# Fitting a helical minibinder to a MazF-like toxin

How do you cover a surface that is part oil and part salt? This site on a PemK-like, MazF-like toxin, from a type II toxin-antitoxin system of *Alkalibacterium*, sets hydrophobic side chains next to lysines and an aspartate. A partner must reckon with groups that gain from shedding water and groups that pay for it.

The target sequence: MHGSKMMNKTISPNDVVGLYVSYLDGTGGKRRPVLILKTYKEELSFFRLTSQYESKSSKIRKQYYPIKHWKEAGLKKPSWIDVGSVLKVNRTHLDSVTKIGALDTDDIDGLAQFIKKIDYHK

The starting minibinder, 67 residues long: MKDKSESALYIYFAGFIQDVYQNNPGISKAGVREKLKEEFLEEAPDMSEKQRKILLRVYKEHLGELQ

The predicted pose of the binder on its target:
């Protein structure tokens, strides 16, 4: 049995995971927390999370859901879910996928209500 | 997917609709309905009646009436 590296490799909808994506020039990468929406074979669909709310335009900020219980979800600082963009990636193109945690029920309900009020074409 | 809450399913399908708009510039609502219909057919064998009601609500709230 493998020690701390034994993972069931199961990523499920509503999981908060960390993705590491290398820069094209190979000199580093970007690690970003995301909220998983769907998994199918090797493809992940997700919303990005960000802690950089106040640096965004007011139009962009209208599409950022403030996570109420970010600490309980495994995040280290106040974070928002960017529901303005759904991204997809083939996990074979990632350097790592690490489960951080999951949204609690209050935030799942709050996110759903937040999405109901969004105009996707603004 | 079987035991997902109503809110979790709503997020799933609403996110799918947004993804379609993002990746298909200029797509009509009818085109989005077709893509949602295809996605629904892939998921329908595993969907409960509760889940189907949620899908119909997402459809109505974001796309208007069903075909």
């Amino acid at each position: 049995m493998h020690g701390s590296k034994m993972m069931n490799k199961t990523i499920s909808p509503n999981d908060v995971v960390g993705l590491y994506v290398s820069y094209l020039d190979g000199t580093g990468g970007k690690r970003r927390p995301v909220l998983i929406l769907k998994t199918y074979k090797e493809e992940l669909s997700f919303f990005r999370l960000t802690s950089q709310y106040e640096s965004k335009s007011s139009k962009i900020r209208k599409q950022y859901y403030p996570i109420k219980h970010w600490k309980e979800a495994g995040l280290k600082k106040p974070s928002w879910i960017d529901v303005g963009s759904v991204l997809k990636v083939n996990r074979t193109h990632l350097d790592s996928v690490t489960k951080i945690g999951a949204l609690d029920t209050d935030d799942i309900d709050g996110l759903a209500q937040f999405i109901k009020k969004i105009d996707y074409h603004k | 997917m079987k035991d997902k809450s109503e809110s979790a399913l709503y997020i799933y399908f609403a996110g799918f609709i947004q993804d379609v708009y993002q990746n298909n510039p200029g797509i009509s609502k009818a085109g989005v309905r077709e893509k949602l219909k295809e996605e629904f057919l892939e998921e329908a064998p595993d969907m409960s009646e509760k889940q189907r009601k949620i899908l119909l609500r997402v459809y109505k709230e974001h796309l208007g009436e069903l075909q």

All structures and binding outcomes here are computed by a model, and none is measured.

At the start, the binder's first helix makes most of the contact. Its Ser7, Tyr10 and Ile11 lie along a target helix, while Gln18, Asp19 and Gln22 meet the target strand bearing Val86. Each trial applies one or two swaps to the best design so far.

## The first and third helices

How would you characterise the predicted effect of A8P on binding? It is strongly unfavourable. The binder's Ala8, in the first helix, only grazes the target's Asn14 and Ile108, yet with proline there the binder cannot be placed reliably on the target. Proline lacks the backbone NH that a helix needs for hydrogen bonding, so it probably distorts the main binding helix. Alanine stays.

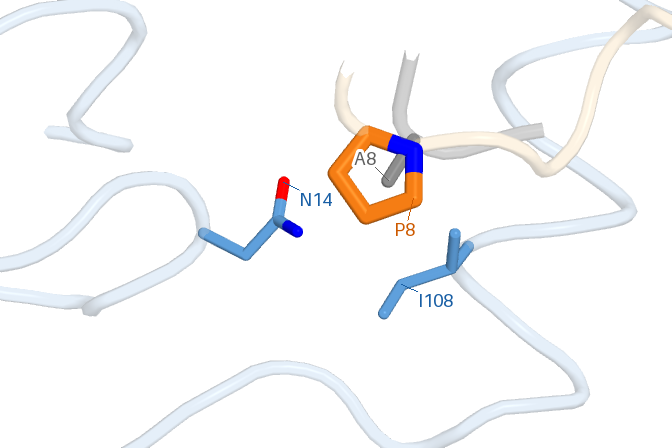
A8P laid onto the earlier pose, with the old side chain in gray, the new one in orange, and the target's Asn14 and Ile108 in blue. In every panel, a dashed line is a polar contact in that particular model; the text goes by what most predictions agree on, which may be fewer bonds.

Does R57K bring about stronger predicted binding than the starting design has? No, the two roughly match. Position 57 is in the binder's third helix, where neither arginine nor lysine keeps a lasting contact with the target. The swap also preserves the positive charge, so little would be expected to change, and it is not kept.

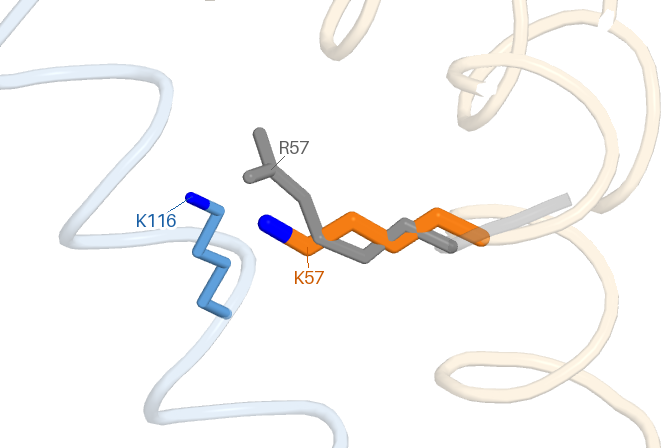
R57K, shown with the target's Lys116.

## The inward face of the first helix

If the binder carried Q18I, would its modelled binding get stronger? Yes, it would. The binder's Gln18 rests against the target's Val86 and Tyr120, and isoleucine keeps both while reaching Phe47 and Ser85. Among these largely nonpolar neighbours, a branched hydrocarbon probably fits better than an amide that must give up water. The binder's Met1 also picks up the target's Pro13. Q18I is carried forward.

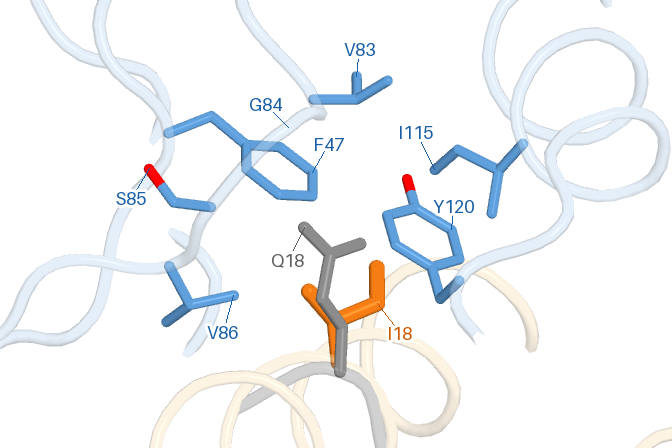
Q18I among target residues including Phe47, Ser85, Val86 and Tyr120.

Which better describes the I11Y variant, a stronger predicted binder than the best design so far or a weaker one? A much weaker one. The binder's Ile11 nestles among Ile108, Leu111, Ala112 and Ile115 of the target helix. The tyrosine variant yields no dependable pose, so its contacts cannot be read, but a long ring tipped with a hydroxyl is likely too big and too polar for this space. Isoleucine remains.

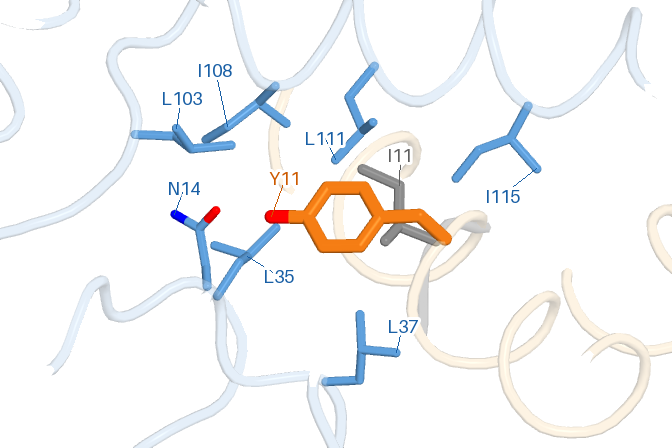
I11Y, with nearby target residues including Leu37, Ile108, Leu111 and Ile115.

What consequence does G15M have for computed binding? Binding is predicted to become stronger. With no side chain, the binder's Gly15 hardly reaches the target's Leu37 and Val86. Methionine settles against both, and against Lys38 too. Its flexible, nonpolar chain plausibly fills a gap, and it also favours a helix more than glycine does. Elsewhere, the binder's His62 gains contact with the target's Lys116, while its Glu43 loses a salt bridge to Lys38. G15M joins Q18I.

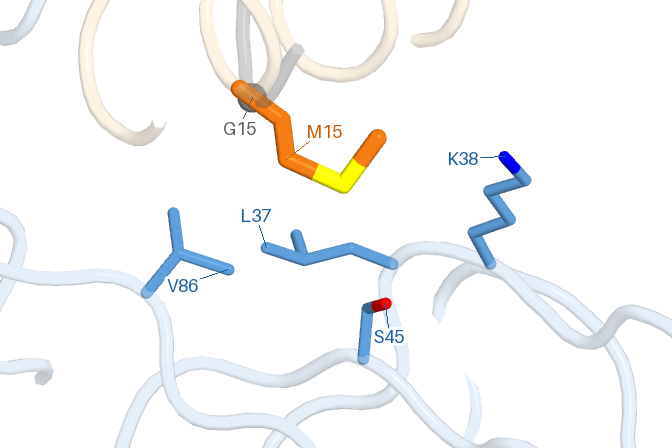
G15M beside the target's Leu37, Lys38, Ser45 and Val86.

How would you describe the modelled effect of A8N? It is neutral, with binding essentially unaltered. Asparagine turns alanine's glancing contact into a hydrogen bond with the target's Asn14, while the binder's Ile11 loses touch with the target's Ile108. These changes may cancel, or the new bond may be worth little more than the bonds to water it replaces. The design keeps Ala8.

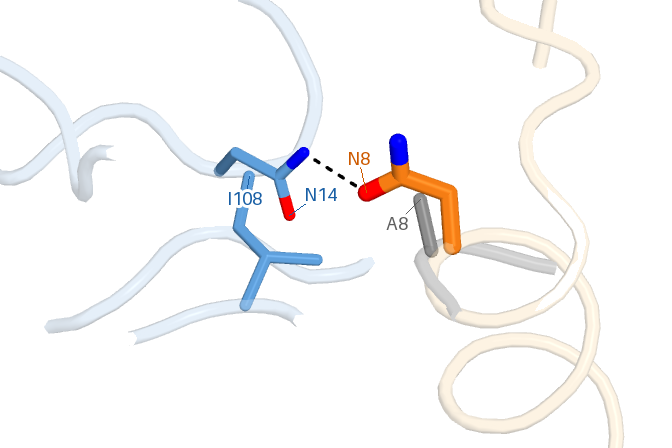
A8N next to the target's Asn14 and Ile108.

## Around the target's helix and tail

Does Y10F/K29L strengthen predicted binding? No, it weakens it greatly. In the binder's first helix, Phe10 keeps tyrosine's contacts with the target's Ala112 and Lys116 and adds Ile115. In the second helix, Leu29 lies against the target's His121 as lysine did. Further off, the binder's His62 loses its packing against the target's Ile115 and Tyr120, and its Glu43 regains the bridge to Lys38. The local contacts do not explain so large a drop, and neither swap can be blamed alone. Both are discarded.

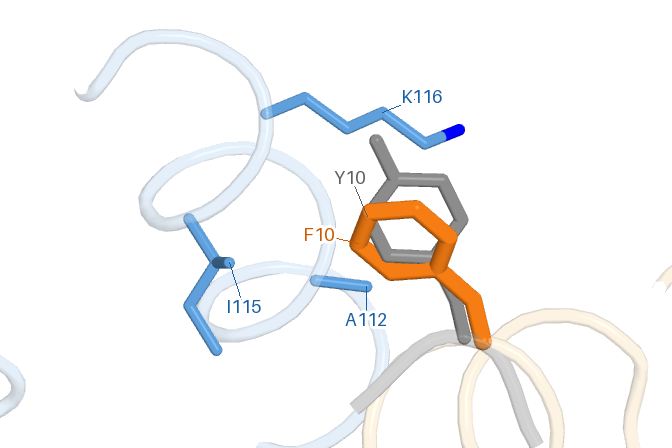
Y10F alongside the target's Ala112, Ile115 and Lys116.

If the binder carried R57K/G64K, would it be expected to bind more strongly? Yes, it would. Neither third-helix position holds on to the target, before or after. The changes appear elsewhere: the binder's Lys4 meets the target's Pro13, and its Tyr10 and Ala14 both meet Ile115. Meanwhile its Tyr21, Lys29 and His62 give up packing against the target's Tyr120, His121 and Ile115, respectively.

Replacing a glycine may steady the helix and subtly reseat the binder. R57K alone made no real difference in an earlier design, but G64K is not tested by itself, so the credit belongs to the pair. Both are carried forward.

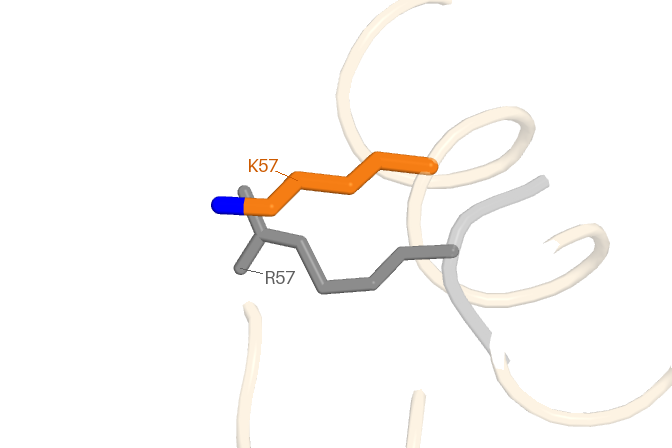
R57K, with the old binder laid onto the new pose and no target residue near enough to draw.

Is the H62Y variant predicted to be a stronger binder than the best design so far, or a weaker one? A weaker one. From the third helix, the binder's His62 hydrogen-bonds to the target's Tyr120, whereas tyrosine merely brushes Ile115. The binder's Tyr10 also comes away from the target's Ala112 and Ile115, and its Ile17 from Tyr120. The larger ring may disturb the seating of the first helix, which could matter more than the missing bond. His62 stays.

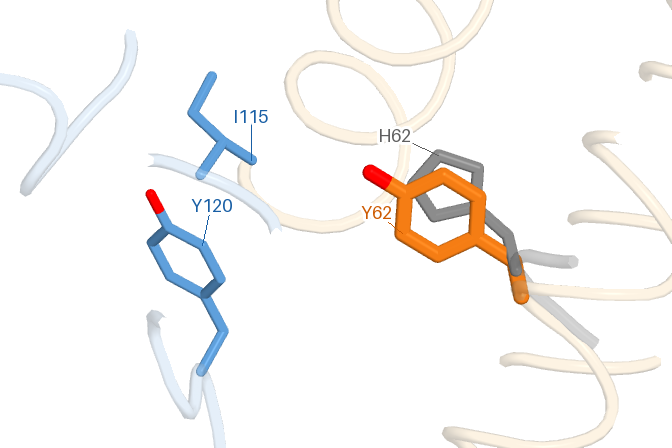
H62Y, drawn with the target's Ile115 and Tyr120.

What does A14S do to modelled binding? It weakens it. The binder's Ala14, midway along the first helix, tucks its methyl group against the target's Ile115 and Tyr120, while serine makes only faint contact with Ile115. The binder's Tyr10, Ile17 and Asp19 lose packing too, although its Lys29 recovers the target's His121. Even a small hydroxyl seems costly in this nonpolar spot, and alanine is retained.

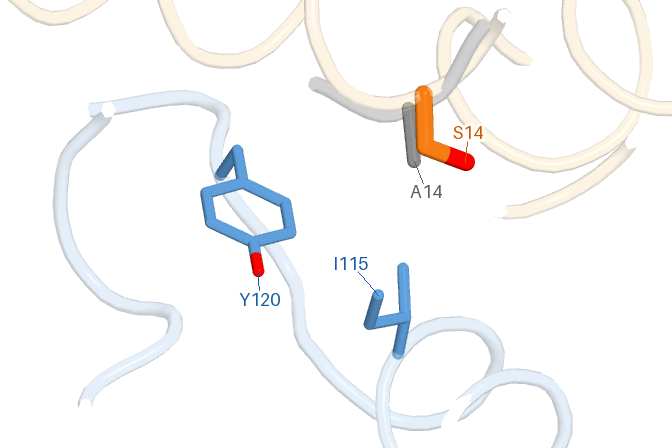
A14S near the target's Ile115 and Tyr120.

How would you judge the effect of D46K/H62K on predicted binding? It is neutral. Position 46, in the binder's second helix, has no regular partner on the target with either charge. Lys62 drops histidine's hydrogen bond to the target's Tyr120 and finds no replacement, and the binder's Ile17, Asp19 and Leu66 each shed some packing. The histidine's bond therefore looks dispensable, unless D46K compensates for it. The pair is not adopted.

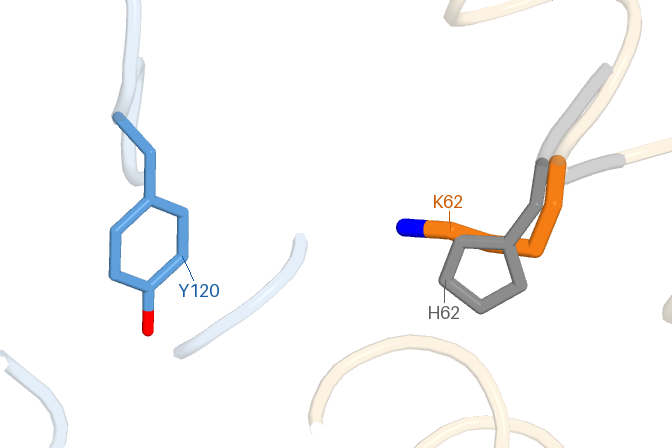
H62K, shown with the target's Tyr120.

Does I17V give stronger computed binding than the best design so far? No, it comes out about level. Isoleucine at this position in the binder's first helix leans on the target's Tyr120, and valine, one carbon smaller, does the same. The extra carbon apparently adds little, but with nothing gained, Ile17 remains.

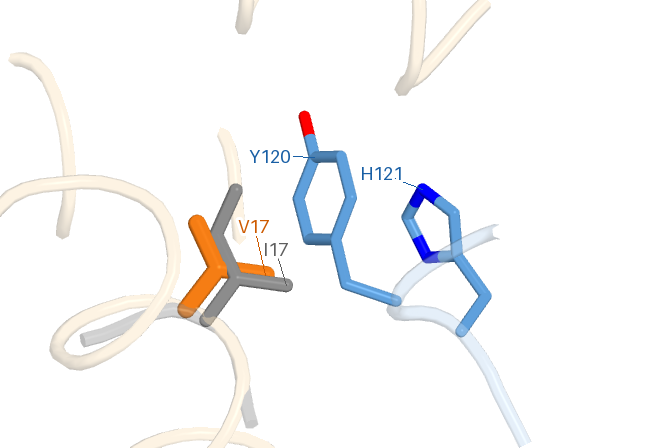
I17V beside the target's Tyr120 and His121.

## The polar rim

With S7F, would predicted binding get stronger? No, it would weaken sharply. Near the start of the first helix, the binder's Ser7 sits close against the target's Ile108 and Asp109 and hydrogen-bonds to that aspartate. With phenylalanine, no trustworthy arrangement of the complex emerges. The ring cannot make the same bond and probably has no room, though this trial cannot separate the two causes. Serine is kept.

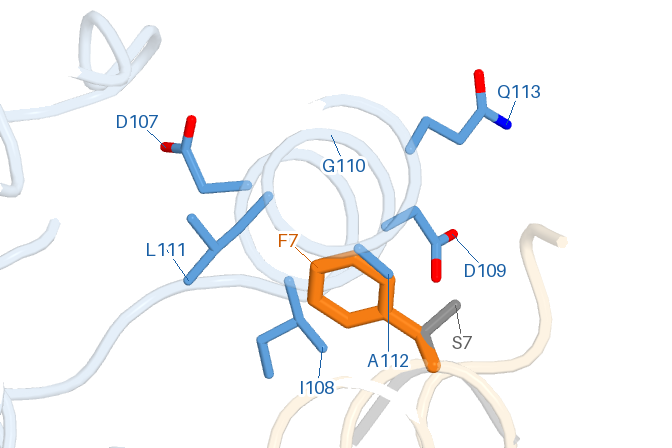
S7F laid onto the earlier pose, with target residues including Ile108, Asp109 and Ala112.

Which fits the H62K/E65V variant better, stronger modelled binding or weaker? Weaker. This time the binder's Lys62 trades histidine's bond to the target's Tyr120 for hydrogen bonds to the backbone of Ile115, Lys116 and Ile118, and lies against Ile115 and Lys116. Further along the third helix, Val65 loses glutamate's light touch on the target's His121.

The binder's Lys57 now sits near the target's Lys116, a like charge. Its Lys4, Tyr10 and Ala14 lose packing, while its Tyr21 and Lys29 gain some. The new hydrogen bonds may come at the price of a poorer overall fit, but neither swap is isolated here, and both are dropped.

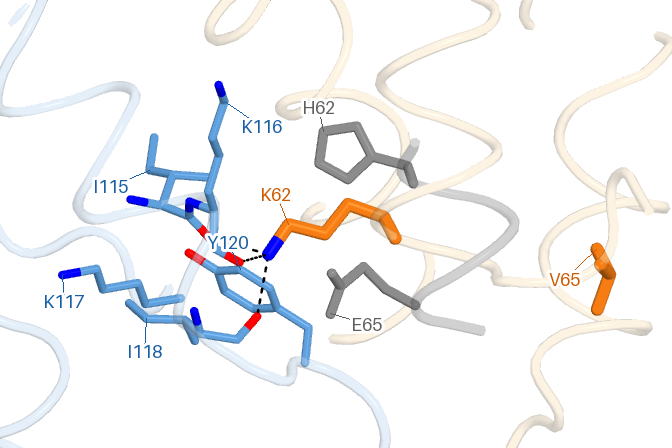
H62K/E65V, with the old binder laid onto the new pose near target residues including Ile115, Lys116, Ile118 and Tyr120.

What consequence is Y21R expected to have for binding? Practically none. The binder's Tyr21, late in the first helix, rests on the target's His121. Arginine lies along both His121 and Lys122 and hydrogen-bonds to their backbone, and the binder's His62 gains a bond to His121. These target residues end the chain, where mobility and competing water may make such bonds worth little. Tyr21 stays.

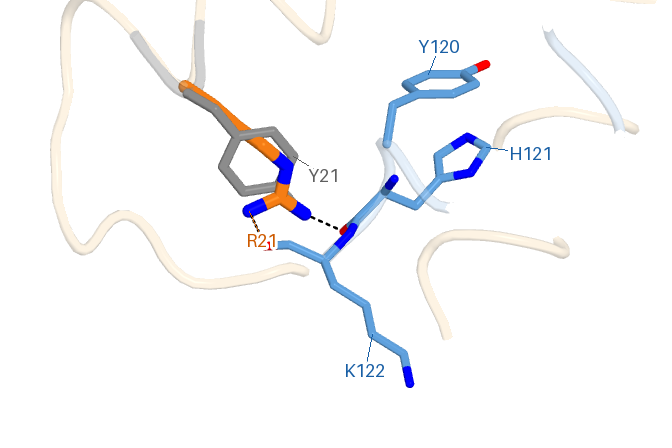
Y21R alongside the target's Tyr120, His121 and Lys122.

How would you characterise the computed effect of D19N? It is unfavourable, and by a wide margin. The binder's Asp19, in the first helix, contacts the target's Val86 and forms a salt bridge with Lys88. Asparagine has nearly the same shape but no charge, and it only skims those residues, which suggests that the charge is what counts. The binder's Lys4, Ala14 and Ile17 also lose contacts, though its Tyr21 reaches the target's Tyr120. Aspartate remains.

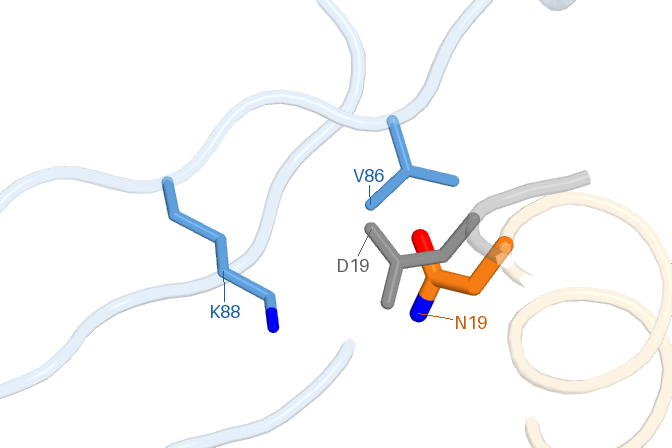
D19N facing the target's Val86 and Lys88.

Does E65S bring about stronger predicted binding? No, the prediction is far weaker. The binder's Glu65 scarcely meets the target's His121, and serine has no lasting contact, so the local picture does not explain the loss. At a distance, the binder's Lys4, Ala14 and Ile17 part from the target's Pro13, Ile115 and Tyr120, respectively, while its Tyr21 gains Tyr120. Perhaps glutamate supports the binder's own fold or attracts this lysine-rich site from afar. Glu65 is retained.

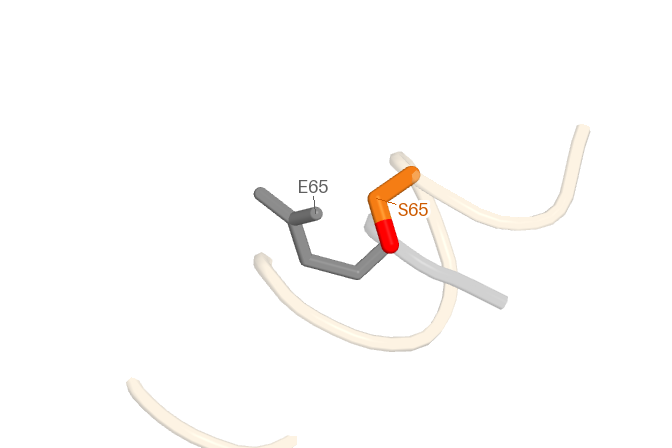
E65S, with the old binder laid onto the new pose and no target residue close enough to show.

If the binder carried D19T, would its modelled binding strengthen? No, it would weaken instead. Threonine loses the salt bridge to the target's Lys88 and keeps only a marginal contact with Val86. Packing shifts elsewhere as well, and the binder's Lys57 approaches the target's Lys116. The penalty is smaller than with asparagine, but both uncharged replacements point to the value of a carboxylate here. Asp19 stays.

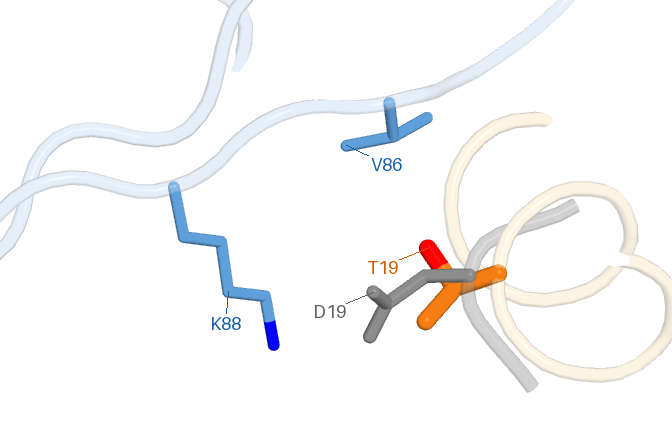
D19T, drawn with the target's Val86 and Lys88.

Is the E43V/H62K variant a stronger predicted binder than the best design so far, or a weaker one? Neither, as the two are about equivalent. In this design, position 43 of the binder's second helix has no persistent target contact as glutamate or as valine. Lys62 gives up the bond to the target's Tyr120, and the binder's Ala14, Ile17 and Gln22 lose some packing, while its Lys4 gains a hydrogen bond to the backbone of the target's Pro13. Again the histidine's bond seems expendable. The pair is not kept.

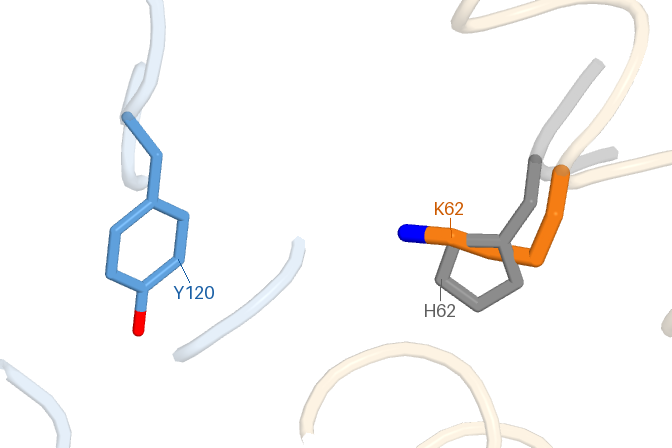
H62K near the target's Tyr120.

## The interface as a whole

The best design overall carries G15M/Q18I/R57K/G64K and is predicted to bind far better than the start, with a confidently modelled interface.

Its sequence: MKDKSESALYIYFAMFIIDVYQNNPGISKAGVREKLKEEFLEEAPDMSEKQRKILLKVYKEHLKELQ

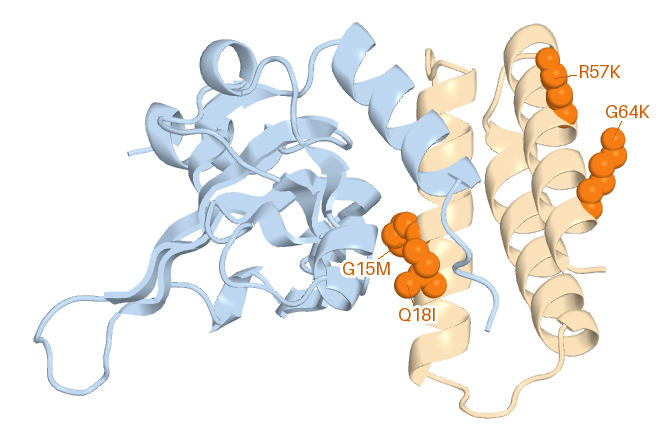
The final complex, with the target in pale blue, the binder in pale orange, and the side chains changed by G15M/Q18I/R57K/G64K as orange spheres.

So what does this target want from a binder? The predictions favour a helix with a nonpolar face whose side chains are sized to their places. The binder's Ile11 fits among the target's Ile108, Leu111, Ala112 and Ile115, and its small Ala14 sits against Ile115 and Tyr120. Its long, flexible Met15 reaches the target's Leu37, Lys38 and Val86, while its branched Ile18 meets Phe47, Val86 and Tyr120.

At the edges of that face, they favour a small hydrogen-bond donor at binder position 7 for the target's Asp109, and a negative charge at position 19 for the target's Lys88. In the binder's third helix, they favour the Lys57 and Lys64 pair and the retention of Glu65, for reasons the direct contacts leave open. There is some latitude at binder positions 8, 17 and 21, although the added hydrogen bonds at 8 and 21 bring no predicted gain.

The predictions argue against proline at binder position 8, bulky aromatic rings at 7 or 11, tyrosine at 62, a hydroxyl at 14, an uncharged residue at 19, and the combinations Y10F/K29L and H62K/E65V.